The target was the DUF2283 domain-containing protein of Faecalibaculum rodentium.

Target sequence: MLSIKNPKIDYDSTYDVLYVRLNDSTNVYGDEEPDNLVFFRDLDTDEFVGITIMDYLHMLKTGDSRLSSVPANIDLSAINKSLNLRA

Starting antibody Fv, with each chain numbered sequentially: VH: EVQLVESGGGVVQPGGSLRLSCVASGFPKDIPLINWVRQAPGKGLEWVAFVRSSGNKKYYAESVRGRFTISRDDSKNTVFLQMDSLRPEDTAIYYCAKFTYFWSGVRMSWLFDHWGQGTLVTVSS VL: QSALTQPASVSGSPGQSITISCTGTTSAIGRGNFLSWYQQHPGKAPKAIIFDVSNRLSGISNRFSGSKFGNTASLTISGLQAEDEADYYCAATSFRRKTLFGGGTKVTVL

This is the structural model for those sequences.
């Protein structure tokens, strides 16, 4: 079993994409559901290992309900503060 | 080590059917992220179909939608491509290929990292 | 869907550098680093050589390099050698796991 002690975040302001990586798992798969949210999981364990959110700031500002699908272990409020992003 | 072996190619008349198999070895219990990619003689690569390891999501190129069906049998570590209503333009070498996601720092990357040697399908009258 | 456009052929003499372009839309190429390159020798299956625009796979010569500017990705082969004679494909995969290949570029070593 792989684990990360320090999850990592990257925001691409050019294309409005938020990248979140939760651990060191290297054998992963992705599912985009709902649209714009790609959930990554470990192929062997199905453990949630990361998410990519397209049109992130746009969705934040419009209150897009798809953001409610983001798992609770990803604190979007904390991420927005650290990246100086405003709804 | 991951190995992919295609079979089931042959010669068939227009309107006929063929069933291709891709046998995978070196995987754990599930067959992850297998794609069919074809190459017409003297032409480039064309992605055809994809099924994820759980088998619950399947994707098709528009050129084959409604005629081809991808499926998997995990007990045999095999992915299938059922090809119906075949046309001359379906003539190609059909490869199965492993699609792999991997991290590039924080961002996700992907590529086809393993390919079989291909099986030839010829559709002619 | 957007096609990825590559030149049909590129040629060079041994020792020269050549560049293969791959042009698409913002959604296909411009966004992020979701682009890879494949080499295919005659009669063989394709082999991945570059992923994430510019990263070489293990065992791939540093004579191969990749880059991107806007909606155009480029594969450059420096110090061209006879074994580089092959077809080269770019590929971009959407998050929905549909993949677009370029039309392929035949590299000829004169």

Every structure and binding effect described here was predicted by computation rather than measured.

## Variant 1: heavy 105, light 30

Aspartate replaced heavy Gly105 and alanine replaced light Gly30, whose backbones had hydrogen-bonded to target Arg21 and Tyr15, respectively. The predicted grip loosened. Asp105 kept its bond and added a salt bridge to target Lys8, but Ala30 made no lasting contact, and heavy Val106 left target Tyr19. These losses apparently outweighed the new bridge.

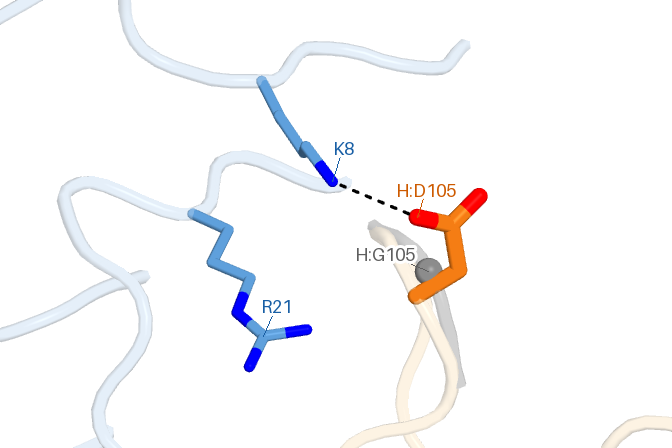
Aspartate in place of heavy Gly105 near target Lys8 and Arg21, with the old side chain gray, the new orange and target residues blue. Dashes in these pictures mark polar contacts in a single prediction; some don't hold up in repeat predictions, and the text doesn't count them.

## Variant 2: heavy 107 and 108

Isoleucine replaced Arg107, which had formed salt bridges with target Asp10 and Asp12 and rested against Tyr19. Leucine replaced Met108, which had touched target Phe40. The complex was expected to be much weaker. No reliable pose emerged, plausibly because isoleucine could not pair with the aspartates, although leucine may have contributed.

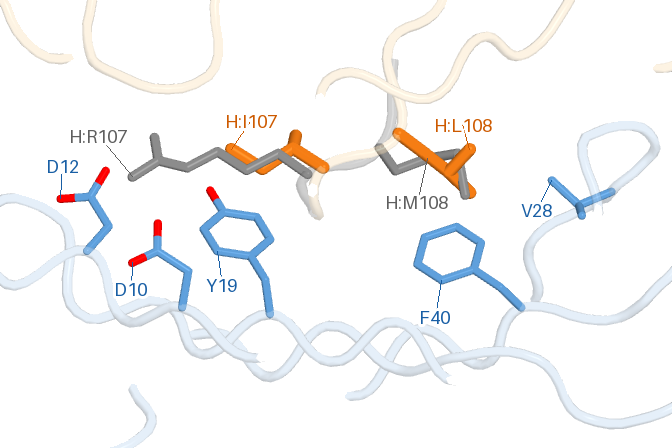
Heavy Ile107 and Leu108 near target Asp10, Asp12, Tyr19 and Phe40.

## Variant 3: heavy 56 and 100

This variant carried serine in place of Asn56 and aspartate in place of Thr100. Neither original had engaged the target consistently. Predicted to bind better, it became the reference, with both mutations carried forward. Ser56 hydrogen-bonded to target Glu33, a possible source of the gain, though an indirect effect of Asp100, which made no stable contact, could not be excluded.

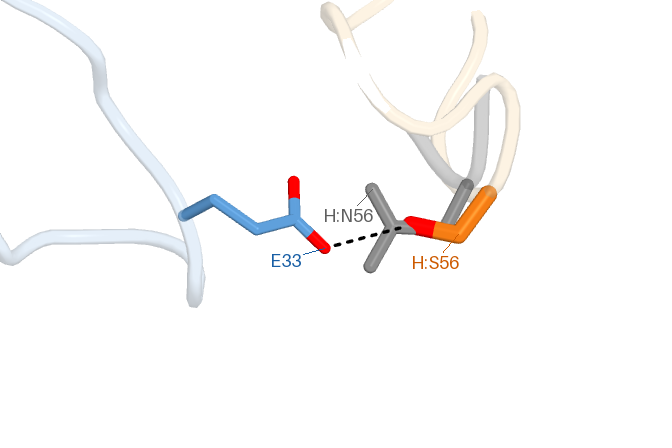
Serine in place of heavy Asn56 near target Glu33, with the old binder overlaid on the new pose.

## Variant 4: heavy 56, light 95

Threonine replaced heavy Ser56, the partner of target Glu33, and tyrosine replaced light Phe95, which had lain against target Val17 and Met54. With both in the sequence, computed affinity was lower. Thr56 lost the hydrogen bond, and Tyr95 exchanged target Met54 for Tyr15. Even an added methyl or hydroxyl group seemed enough to disturb the fit.

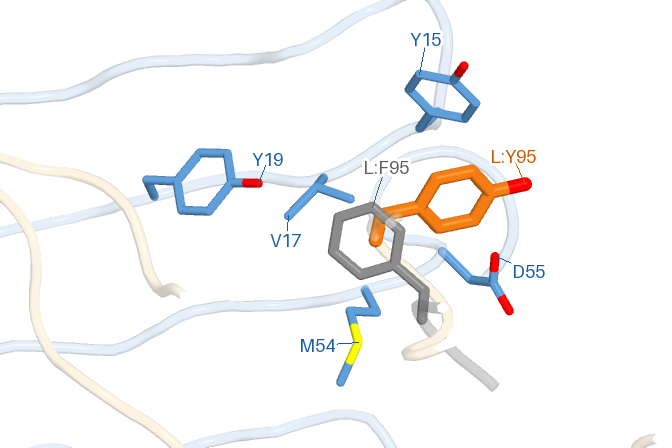
Tyrosine in place of light Phe95 near target Tyr15, Val17 and Met54.

## Variant 5: heavy 52 and 108

Histidine replaced Arg52, which had paired with target Glu32 and Asp35. Valine replaced Met108, then nestled among target Tyr19, Val38, Phe40 and Thr52. The prediction placed this variant far below the reference. His52 offered hydrogen bonds instead of salt bridges, Val108 reached only target Tyr19 and Phe40, and heavy Trp103 lost its bond to target Ser25. Reduced charge and shorter reach probably both mattered.

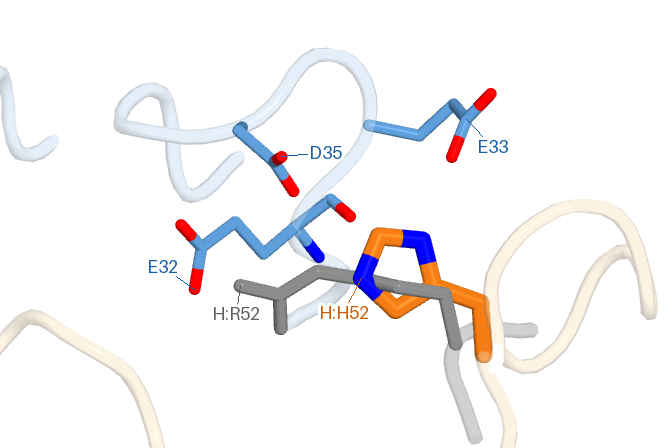
Histidine in place of heavy Arg52 near target Glu32, Glu33 and Asp35.

## Variant 6: heavy 52 and 105

Glycine replaced Arg52, the partner of target Glu32 and Asp35, and aspartate again replaced Gly105, beside target Arg21. The modelled grip slackened. Asp105 kept the backbone bond without bridging to target Lys8, and Gly52 made no regular contact. The acidic loop had lost a counter-charge, the likeliest cost.

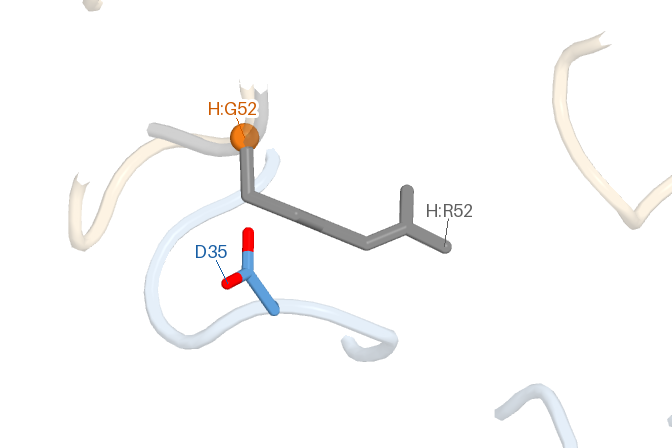
Glycine in place of heavy Arg52 near target Asp35, with the old binder overlaid on the new pose.

## Variant 7: heavy 28, light 31

Alanine replaced heavy Pro28, which had grazed target Leu43, and serine replaced light Arg31, which had leaned on target Tyr15. The pair was expected to weaken the complex. Ala28 lost contact, Ser31 hydrogen-bonded to the tyrosine, and light Arg97 gained contact with target Met54. A small hydroxyl may have been a poor substitute for arginine's broad packing surface.

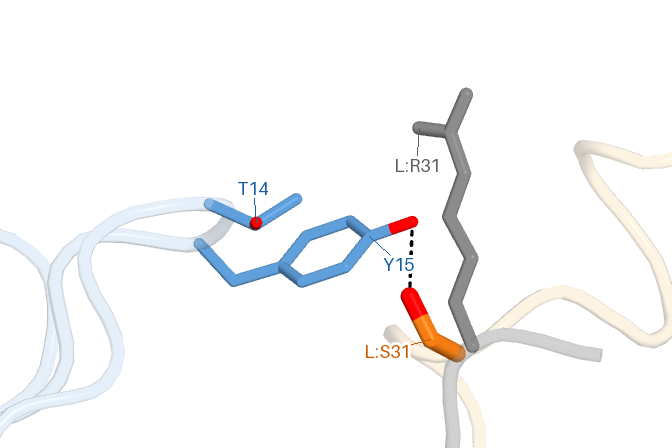
Serine in place of light Arg31 near target Thr14 and Tyr15.

## Variant 8: heavy 101 and 105

Serine replaced Tyr101, which had covered target Gly30, Glu32, Val38 and Phe40 and hydrogen-bonded to Glu32. Phenylalanine replaced Gly105, beside target Arg21. Predicted to bind worse, the variant was dropped. In a shifted pose, Ser101 bonded only to the backbone of target Val28, and heavy Arg107 lost its bridge to target Asp10. New packing, including Phe105 against target Lys8, apparently could not make up for the missing tyrosine.

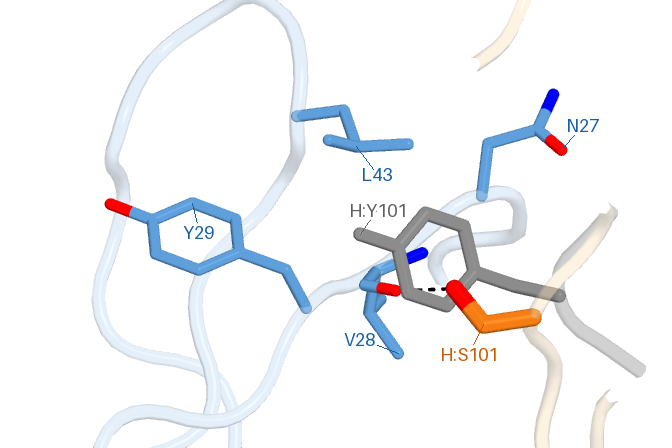
Serine in place of heavy Tyr101 near target Val28 and Tyr29, with the old binder overlaid on the new pose.

## Variant 9: heavy 101 and 107

Arginine replaced Tyr101, over target Gly30 and Phe40, and lysine replaced Arg107, the partner of target Asp10 and Asp12. Predicted affinity fell. The pose moved, Arg101 merely brushed target Val28 and Tyr29, and Lys107 retained only the packing against target Tyr19. Both bridges had gone despite the conserved charge, suggesting that arginine's forked tip mattered.

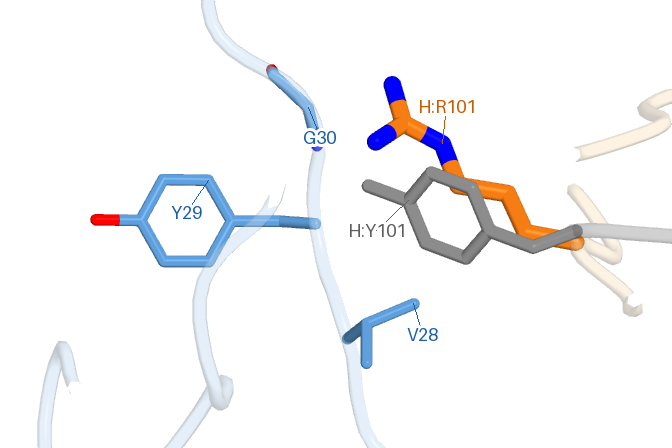
Arginine in place of heavy Tyr101 near target Val28, Tyr29 and Gly30, with the old binder overlaid on the new pose.

## Variant 10: heavy 110, light 97

Leucine replaced heavy Trp110, which had no regular partner, and lysine replaced light Arg97, then paired with target Glu32. The computation put the variant about level with the reference, which was retained. Neither new residue held the target, but the pose shifted and heavy Arg52 gained a bridge to target Asp31, perhaps offsetting the loss.

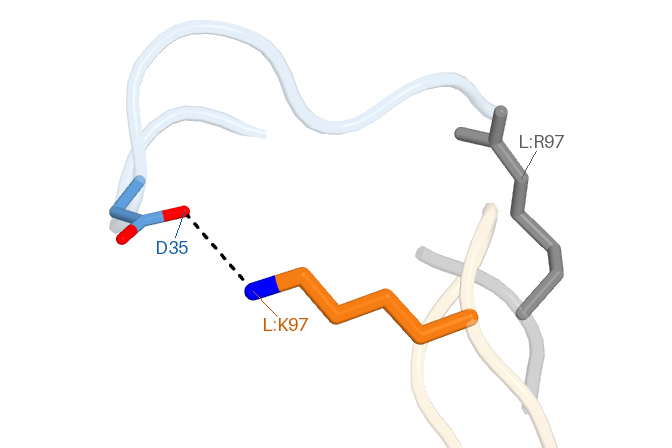
Lysine in place of light Arg97 near target Asp35, with the old binder overlaid on the new pose.

## Variant 11: heavy 103 and 105

Histidine replaced Trp103, which had contacted target Arg21, Val28, Phe40 and Gly50 and bonded to the Ser25 backbone. Tryptophan replaced Gly105, also beside target Arg21. The predicted grip loosened greatly, and no credible pose remained. Histidine probably filled too little of the site, while the new tryptophan may have crowded the loop.

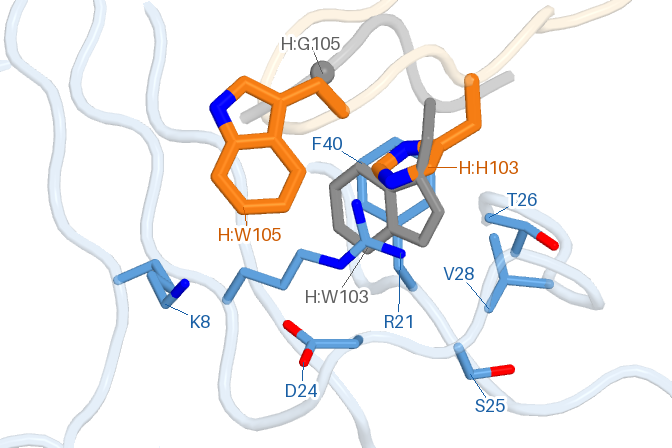
Heavy His103 and Trp105 near target Arg21, Ser25, Val28 and Phe40.

## Variant 12: heavy 107 and 108

Lysine replaced Arg107, paired with target Asp10 and Asp12, and glutamate replaced Met108, among target Tyr19, Val38, Phe40 and Thr52. A far weaker complex was expected. No dependable pose was found. Since Lys107 had still allowed one in variant 9, burying a carboxylate in this largely nonpolar patch was a likely further penalty.

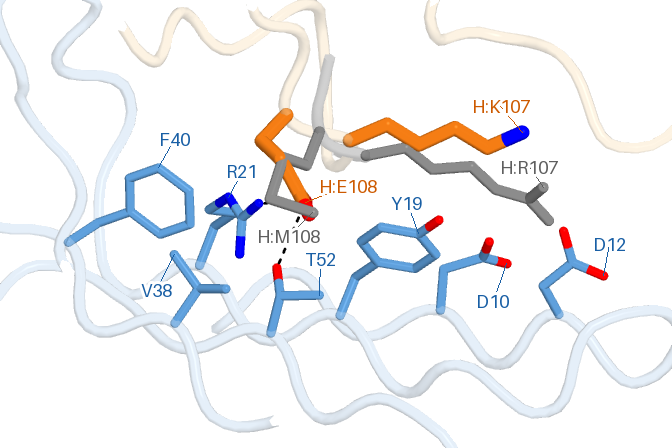
Heavy Lys107 and Glu108 near target Asp10, Asp12, Val38 and Phe40.

## Variant 13: heavy 102 and 106

Tryptophan replaced both Phe102, which had skimmed target Phe40, and Val106, which had sat against target Lys8 and Asp10. Predicted to bind far worse, the variant was discarded. Its placement was uncertain, possibly because the closely fitted loop could not accommodate one or both larger rings.

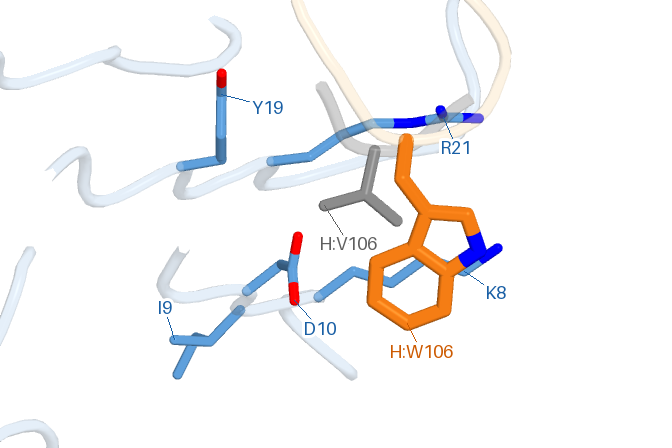
Tryptophan in place of heavy Val106 near target Lys8, Asp10 and Tyr19.

## Variant 14: heavy 31 and 99

This variant carried valine in place of Ile31 and arginine in place of Phe99. Neither original had kept a contact. With both installed, predicted affinity was higher, and the variant became the reference. Arg99 bridged to target Glu32 and heavy Arg52 added a bridge to target Glu33, while Val31 remained unengaged. Better charge matching probably explained the gain, although neither mutation was tested alone.

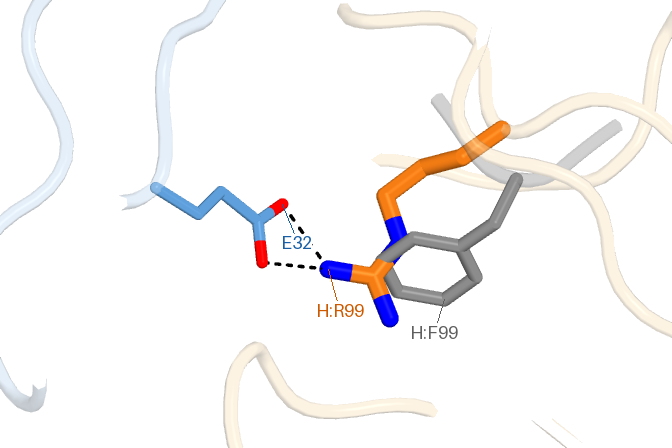
Arginine in place of heavy Phe99 near target Glu32.

## Variant 15: heavy 112, light 29

Isoleucine replaced heavy Phe112 and phenylalanine replaced light Ile29, neither a steady partner of the target. The prediction ranked the variant below the reference. The new residues were equally unengaged, yet light Phe34 left target Tyr19 and light Arg96 lost its bridge to target Asp55. Altered packing beneath the loops may have been responsible.

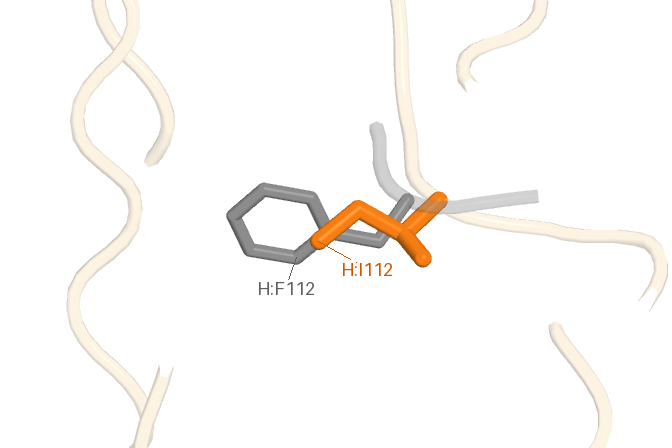
Isoleucine in place of heavy Phe112, with no target residue close enough to draw.

## Variant 16: light 33 and 97

Glutamate replaced Asn33 and lysine replaced Arg97, neither of which consistently touched the target in this reference. The computed grip weakened. Glu33 on the light chain stayed unengaged, while Lys97 bridged to target Glu32 and Asp35 and bonded to Asn36. Heavy Tyr101 and Trp103 gained packing, but heavy Arg99, Ser54 and Val106 lost contacts with target Glu32, Glu33 and Tyr19, respectively. The lysine may have displaced an existing bridge, though the contacts did not settle the cause.

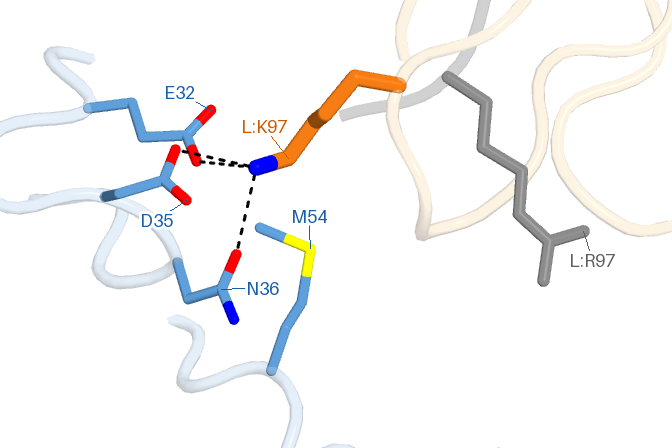
Lysine in place of light Arg97 near target Glu32, Asp35 and Asn36.

## The resulting design

Variant 14 was the best overall, carrying heavy Val31, Ser56, Arg99 and Asp100. It was predicted to bind far better than the starting design, with moderate confidence in its interface.

Final sequence: VH: EVQLVESGGGVVQPGGSLRLSCVASGFPKDVPLINWVRQAPGKGLEWVAFVRSSGSKKYYAESVRGRFTISRDDSKNTVFLQMDSLRPEDTAIYYCAKRDYFWSGVRMSWLFDHWGQGTLVTVSS VL: QSALTQPASVSGSPGQSITISCTGTTSAIGRGNFLSWYQQHPGKAPKAIIFDVSNRLSGISNRFSGSKFGNTASLTISGLQAEDEADYYCAATSFRRKTLFGGGTKVTVL

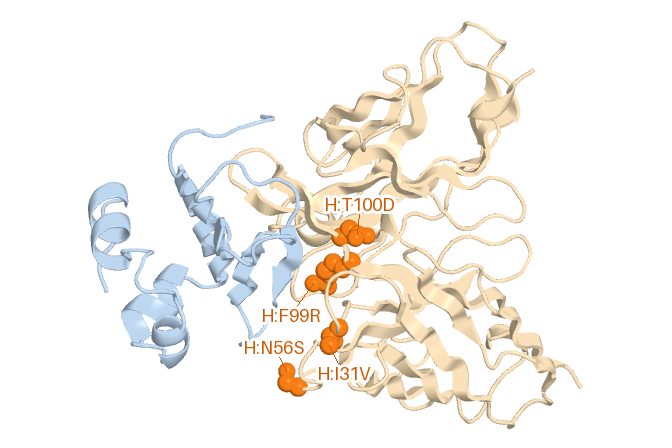
The final complex, with the target pale blue, the binder pale orange and side chains differing from the start shown as orange spheres.

## What the target asked of a binder

The predictions favored arginine opposite two acidic patches: heavy 107 for target Asp10 and Asp12, and heavy 52 and 99 for target Glu32, Glu33 and Asp35. Small hydroxyl groups also suited target Glu33, although heavy Ser54, rather than Ser56, supplied that bond in the final model.

The third heavy loop carried the core, with aromatic Tyr101 over target Tyr29, Gly30 and Phe40, large Trp103 at target Arg21 and Ser25, and long, nonpolar Met108 against target Val28 and Phe40. Compact Gly105 and Val106 fitted against the target strands bearing Lys8 and Arg21. On the light chain, the predictions favored keeping Arg31 against target Tyr15, Phe95 against target Met54 and Arg96 paired with target Asp55.

They disfavored shrinking the core aromatics, enlarging heavy 105 or 106, shortening or charging heavy 108, and replacing heavy Arg52 or Arg107, even with lysine at 107. Because mutations came in pairs, these single-position preferences remained inferences. A new salt bridge appeared useful only when the existing ones survived.